Mutating a minibinder against RusA

The target was the crossover junction endodeoxyribonuclease RusA.

Target sequence: MMTEFFMAMDPPTCTHQEKQIHVVNGKPVFYEPQEVKAARQKLQAHLAKHRPEKMYDGGVRLVVKWCFPKGRHPDGAYRTTKPDTDNLQKLLKDCMTATGFWKDDAQVASEIAEKFWAEIPGIYIRLEELR

Starting binder: NERRERLEAAYDYVAQRYMLARWEYRAAERRGRLTRRRRARFRREFRALRRALRRLEELLREVQ

This is the structural model for those sequences.
């Protein structure tokens, strides 16, 4: 089983920020910044359109290509600046779990992530069942 | 809106085709395997796909 698609959107550039702290009854309470919350909601809305008919129940290979608005950079060139791929991948995988691609992102046994500058911003995803 | 959803799906599909071609182009360029003929073929393909994307953008604005 394989799932492959592109989501045309501006990818998030803020995936983790210092959490906002609010003291309640002398205890710290951590909040997710609004920017990250909005990015999560936007990703989930796009991912829901591509949810596989059957959830992946075994090991998977996940290939992700992040395409950021290119500005003056050459179309298709590697982006070698923040945001970091590990932060992007964590946000994306959390969203894919929440929208029903798999039960647990621990199922991702093979993972490839690349960042690009692109004329057409978006996120390319290929998900493959492992034997 | 069913028409809007169909146009959005079409946009994503054409965008995917464009980006796959762009990555192929860049890979060939990095390896020094982009002949003059091959470069011209890619240029024509990019123009066609960008034109399709612009048309889809226009249609999406009309149904918004």
């Amino acid at each position: 089983m394989m799932t492959e698609f592109f989501m045309a959107m501006d990818p998030p550039t803020c995936t983790h920020q210092e959490k906002q702290i609010h003291v309640v009854n002398g205890k710290p309470v951590f909040y997710e910044p609004q920017e990250v919350k909005a990015a999560r909601q936007k990703l989930q809305a796009h991912l829901a359109k591509h949810r596989p008919e059957k959830m992946y129940d075994g090991g998977v290979r996940l290939v992700v290509k992040w395409c950021f608005p290119k500005g003056r950079h050459p179309d298709g060139a590697y982006r070698t600046t923040k945001p970091d791929t590990d932060n992007l991948q964590k946000l994306l995988k959390d969203c894919m779990t929440a929208t029903g691609f798999w039960k647990d992102d621990a199922q991702v046994a093979s993972e490839i992530a690349e960042k690009f500058w692109a004329e057409i911003p978006g996120i390319y995803i290929r998900l493959e069942e492992l034997r | 809106n069913e028409r809007r959803e169909r146009l959005e799906a079409a946009y994503d599909y054409v965008a995917q085709r464009y980006m796959l071609a762009r990555w192929e182009y860049r890979a060939a360029e990095r390896r020094g395997r982009l002949t003059r003929r091959r470069r011209a073929r890619f240029r024509r393909e990019f123009r066609a796909l960008r034109r399709a994307l612009r048309r889809l953008e226009e249609l999406l604005r009309e149904v918004q």

All structures here were computed rather than measured, as was every judgment of whether a mutation raised, lowered or preserved binding.

The first design was D12T. In the binder's first helix, D12 lay against target F6 and hydrogen-bonded to the backbone of target A8. The mutation seemed to diminish predicted affinity sharply. No reliable binding pose emerged, perhaps because threonine is too short to make that bond and sits poorly in a helix.

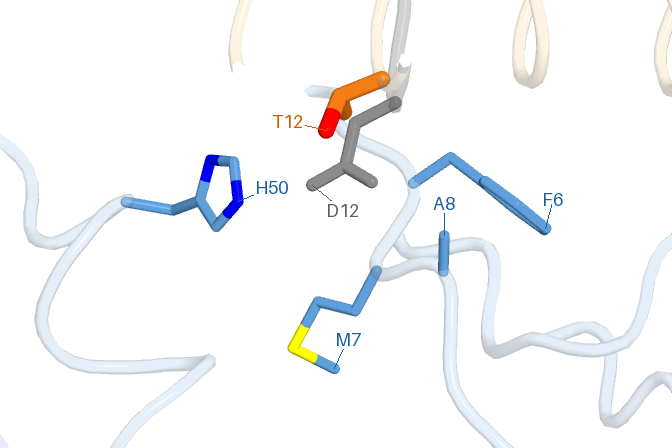
D12T beside target F6, A8 and H50, with the old side chain gray, the new one orange and target residues blue. The close-ups each come from a single predicted structure, whose polar contacts are dashed; the text follows the consensus of the predictions, so the two can differ.

A15K went into the starting binder one turn further along, where the alanine touched target F6. Predicted affinity declined steeply. The variant could not be placed confidently, and my guess is that a long, charged lysine did not fit where a methyl group had.

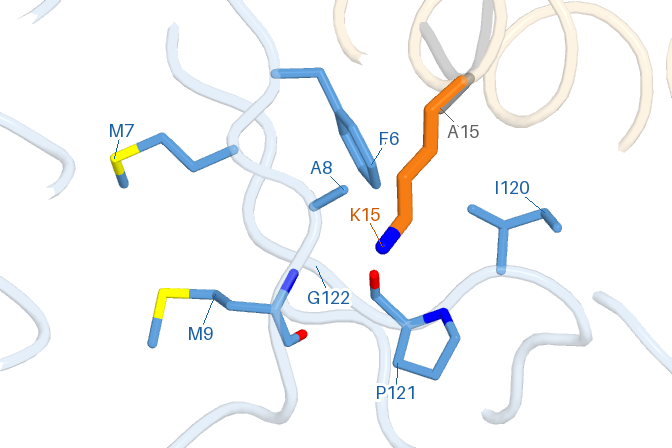
A15K laid onto the earlier pose, near target F6, A8 and I120.

Q16I replaced a glutamine that lay across target F5, F6 and Y124 and hydrogen-bonded to the F6 backbone. There was reason to expect much weaker binding. Again the pose was uncertain. Isoleucine branches close to the backbone and may have been the wrong shape to reach along this strand.

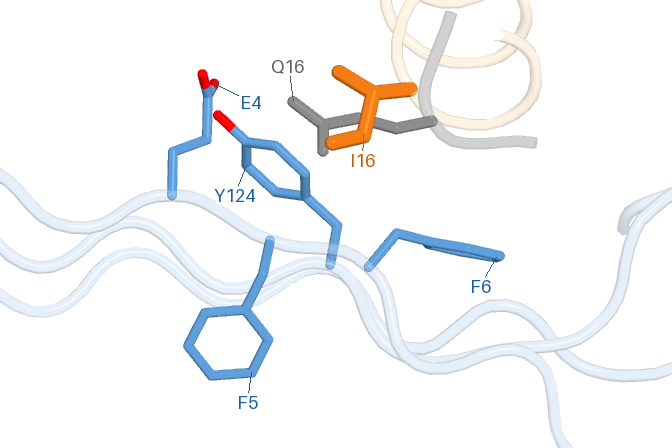
Q16I with target E4, F5, F6 and Y124.

D12S returned to the aspartate contacting target F6 and the A8 backbone. It appeared to reduce affinity in the prediction. Serine only grazed those residues, probably being too short to keep the hydrogen bond, and a new bond from binder R22 to the backbone of target D75 did not compensate.

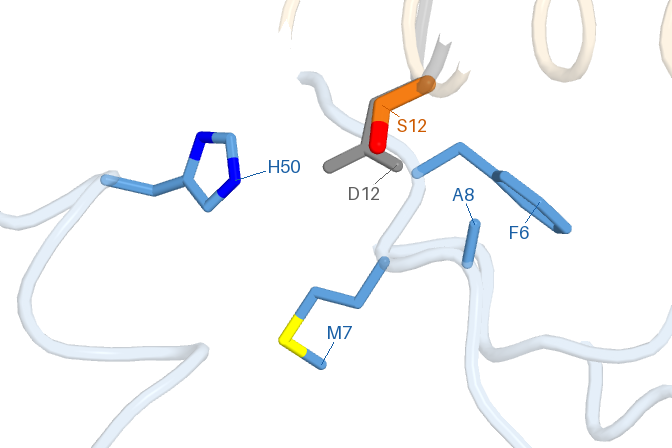
D12S near target F6, A8 and H50.

R26K changed an arginine late in the first helix that rested on target G76 and hydrogen-bonded to the D75 backbone. Computed affinity held about steady, so the starting binder remained the current lead. Lysine hardly reached D75, but binder R22 picked up the backbone bond, suggesting that R26 was replaceable. Binder Q16 also left target Y124, and binder Y18 lost its bond to D75.

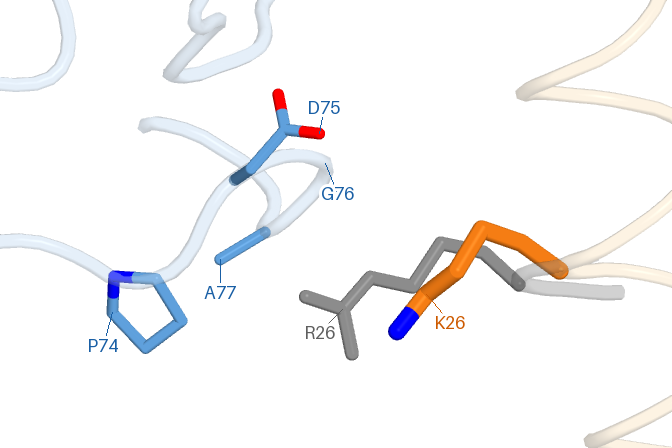
R26K beside target D75 and G76.

Y18G removed a tyrosine that hydrogen-bonded to target D75 and leaned on I120. The prediction was for far weaker binding. Glycine made no lasting contact, although binder F46 now met I120 and binder R26 formed a salt bridge with D75. Losing the ring probably left a gap, and glycine also tends to loosen helices.

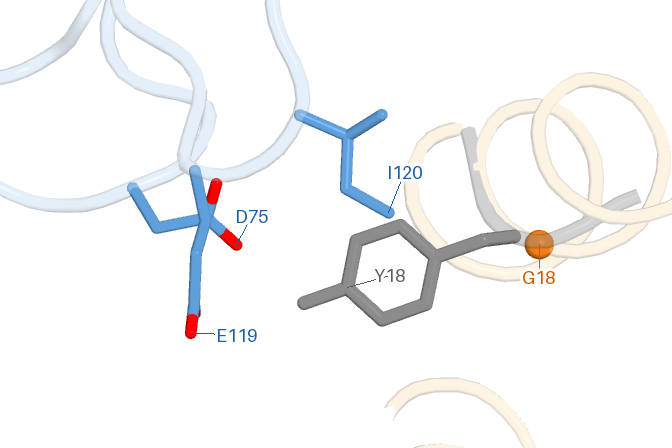
Y18G with target D75, E119 and I120.

Q16M revisited the glutamine that touched target F5, F6 and Y124 and bonded to the F6 backbone. It seemed to enhance predicted affinity and became the current lead. Methionine gave up the hydrogen bond but kept the packing and extended it to target E4. Given the isoleucine result, a long, flexible, unbranched chain probably mattered more than hydrophobicity alone. Binder D12 also gained a bond to target H50, binder Y18 switched its bond from D75 to E119, and binder W23 and L53 eased off target F116 and I120, respectively.

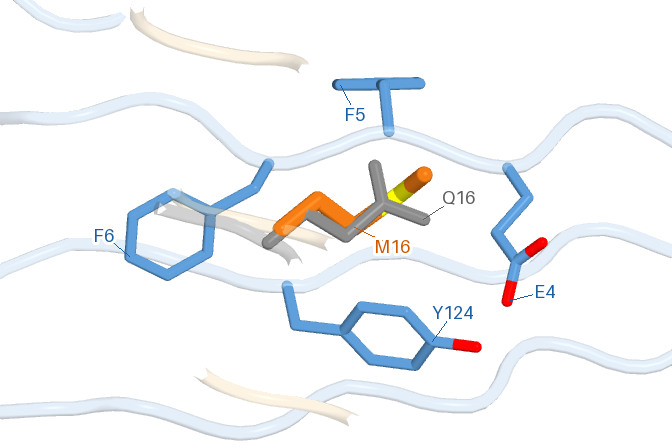
Q16M with target E4, F5, F6 and Y124.

D12L was made on this lead, where the aspartate touched target F6 and H50 and hydrogen-bonded to H50 and the A8 backbone. Modelled affinity fell heavily. The binder shifted, with leucine touching only A8. Binder E8 lost its salt bridge to target K49, and binder Y11 and A15 came away from target A8 and F6. New contacts from binder R17 to target E4 and binder M19 to target A118 and E119 were not enough. The polar group at position 12 apparently held this end of the helix in place.

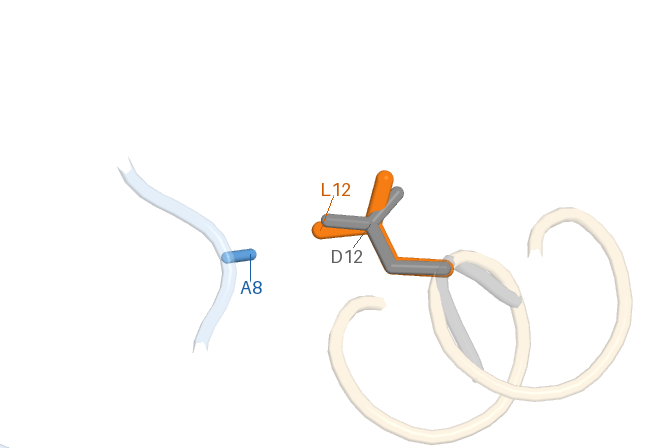
D12L near target A8, with the old binder laid onto the new pose.

D12G stripped away the same side chain, which contacted target F6, A8 and H50. Binding was expected to be much weaker. Glycine had no stable contact, the pose moved, and binder E8, Y11 and A15 lost the same partners while binder M19 settled against target A118, E119 and I120. Since both leucine and glycine did this, missing hydrogen bonds seemed a likelier cause than size.

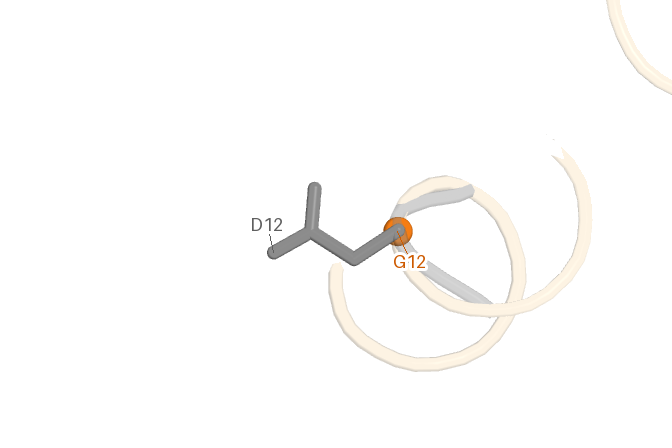
D12G with the old binder laid onto the new pose and no target residue near enough to draw.

R26E reversed the charge of an arginine that, in the current lead, touched target G76 and held D75 through a salt bridge and a backbone hydrogen bond. It appeared to raise computed affinity and was carried forward alongside Q16M. Glutamate only brushed D75 and G76, but binder Y18 returned from E119 to D75, binder R22 packed on D75 and binder M19 met target A118, while binder D12 lost its bond to H50. The direct contacts did not explain the gain. Possibly an acid, unlike arginine or lysine, steadied R22 one turn away.

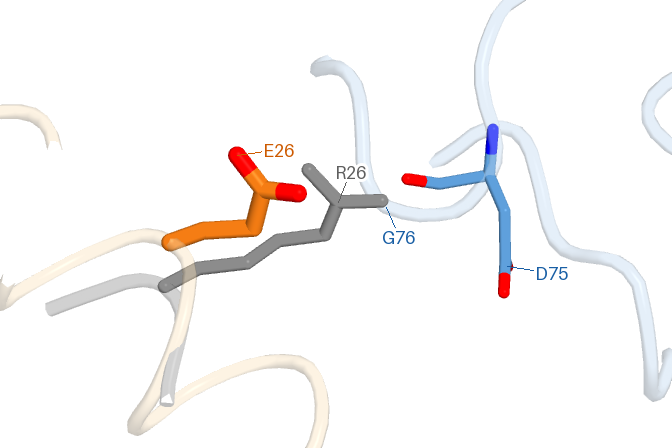
R26E beside target D75 and G76.

D12N put an amide in place of the acid contacting target F6 and the A8 backbone. Predicted affinity declined. Asparagine kept both the packing and the hydrogen bond, so the contacts offered no explanation. A charged carboxylate may simply accept that bond more strongly.

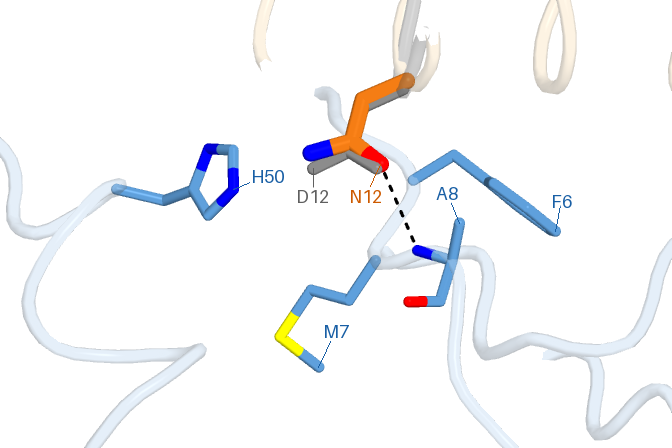
D12N near target F6, A8 and H50.

W23F changed the tryptophan that covered target K65, C67, F116 and Y124 on the sheet. There was reason to expect weaker binding. Phenylalanine kept the other contacts but missed Y124, suggesting that this patch needed the larger ring system.

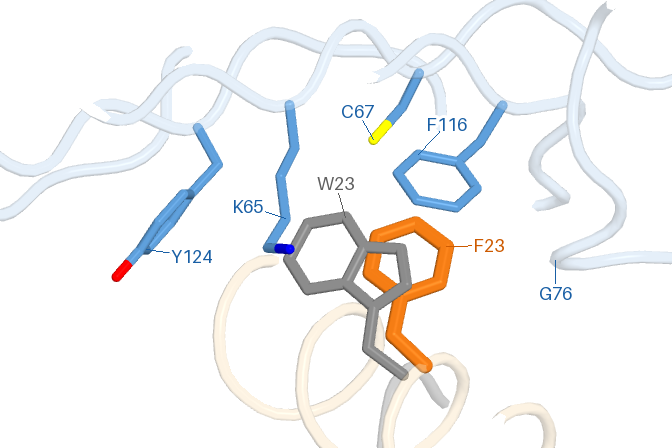
W23F with target K65, C67, F116 and Y124.

R22H replaced an arginine that lay on target D75 and G76 and formed a salt bridge with D75. It seemed to lower modelled affinity. Histidine still touched D75 but lost the bridge and G76, probably because it is shorter and mostly uncharged. Binder M19 also left target A118, while binder D12 regained its bond to H50.

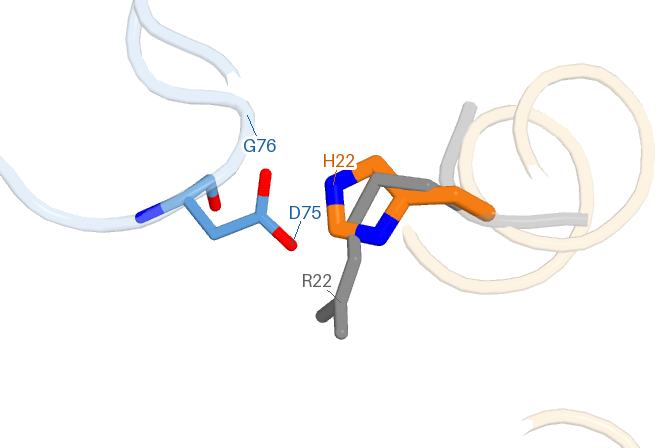
R22H beside target D75 and G76.

Y18V went back to the tyrosine spanning target D75 and I120. Computed affinity dropped sharply. Valine still touched I120 but could not bond to D75. Binder M19 moved from A118 to I120, and binder R22 and W23 lost target G76 and F116, respectively. Taken with the glycine result, this suggested that the site needed tyrosine's reach, and perhaps its hydroxyl.

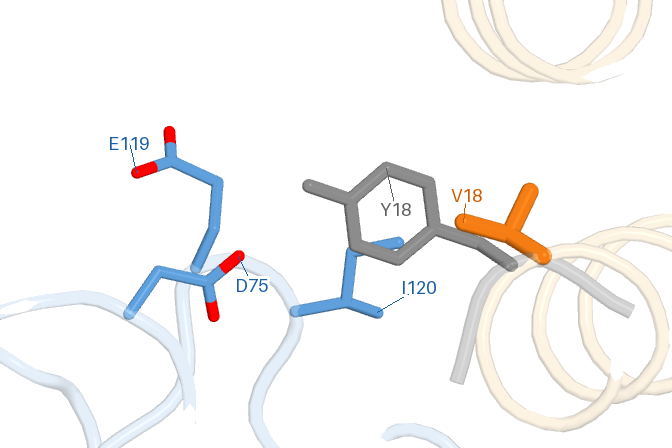
Y18V with target D75, E119 and I120.

L20M altered a leucine resting on target Y124. Binding was expected to be neither stronger nor weaker, and the current lead kept its leucine. Methionine left Y124 and only skimmed target E4, so the original contact probably contributed little.

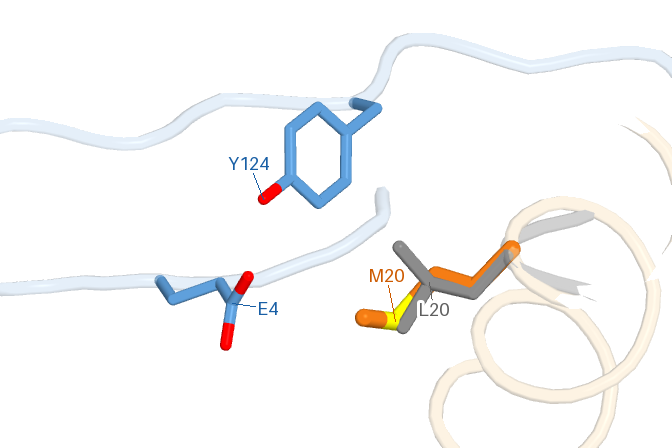
L20M near target E4 and Y124.

A15E placed an acid at the alanine facing target F6. It appeared to cut predicted affinity severely, and no dependable pose was found. With both charges faring so poorly, the likely trouble was crowding or the burial of a charge of either sign.

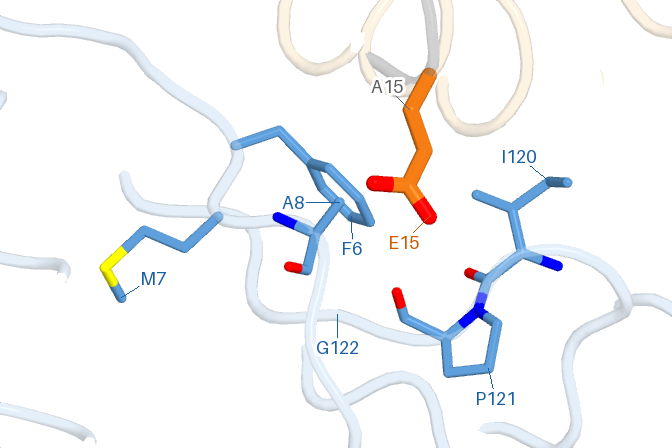
A15E laid onto the earlier pose, near target F6, A8 and I120.

L53Y was in the binder's second helix, where the leucine touched target I120. Modelled affinity declined greatly. Tyrosine still met I120, and binder A15 now did too, while binder R22 lost target G76. These changes hardly accounted for so large a drop, though the bulky ring may have disturbed the packing between the binder's helices.

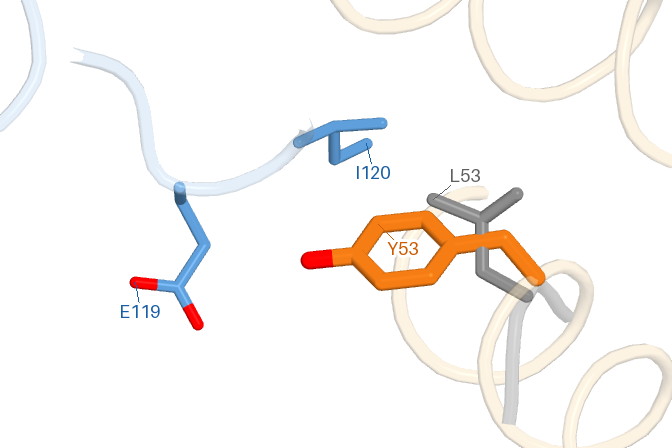
L53Y beside target E119 and I120.

M19N replaced a methionine lying against target F6 and A118. There was reason to expect stronger binding, and this design became the current lead. Asparagine gave up A118, stayed on F6 and added a hydrogen bond to the backbone of target I120. A short amide probably satisfied a backbone group that methionine could not.

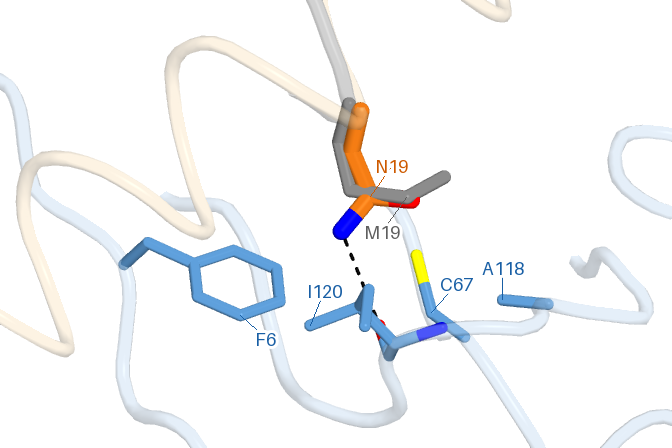
M19N with target F6, C67, A118 and I120.

The best design overall carried Q16M, R26E and M19N, and it was predicted to bind far better than the starting binder. Its interface was modelled with confidence and also included a salt bridge from binder R50 to target E119.

Final binder: NERRERLEAAYDYVAMRYNLARWEYEAAERRGRLTRRRRARFRREFRALRRALRRLEELLREVQ

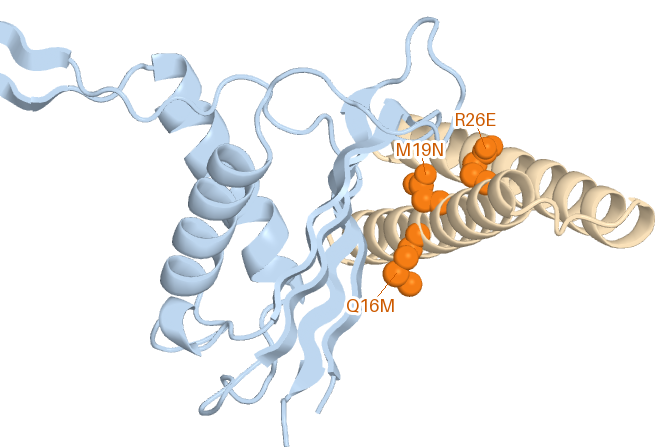
The final complex, with the target pale blue, the binder pale orange and the side chains that differ from the start as orange spheres.

Overall, the predictions favored an interface carried by the binder's first helix. Along the target strand from E4 to A8, they preferred aspartate at binder position 12 to bond with the A8 backbone, a small alanine at 15 against F6, and a flexible methionine at 16. Toward the target's loops, they favored tyrosine at 18 spanning D75 and I120, asparagine at 19 for the I120 backbone, and arginine at 22 to pair with D75. Tryptophan at 23 suited the patch formed by target K65, C67, F116 and Y124. Position 20 tolerated methionine, and 26 did best with glutamate despite making little contact.

The predictions argued against every tested replacement of binder D12, even asparagine, and against long charged residues at 15, isoleucine at 16, smaller side chains at 18, 22 or 23, and tyrosine in place of the leucine at 53.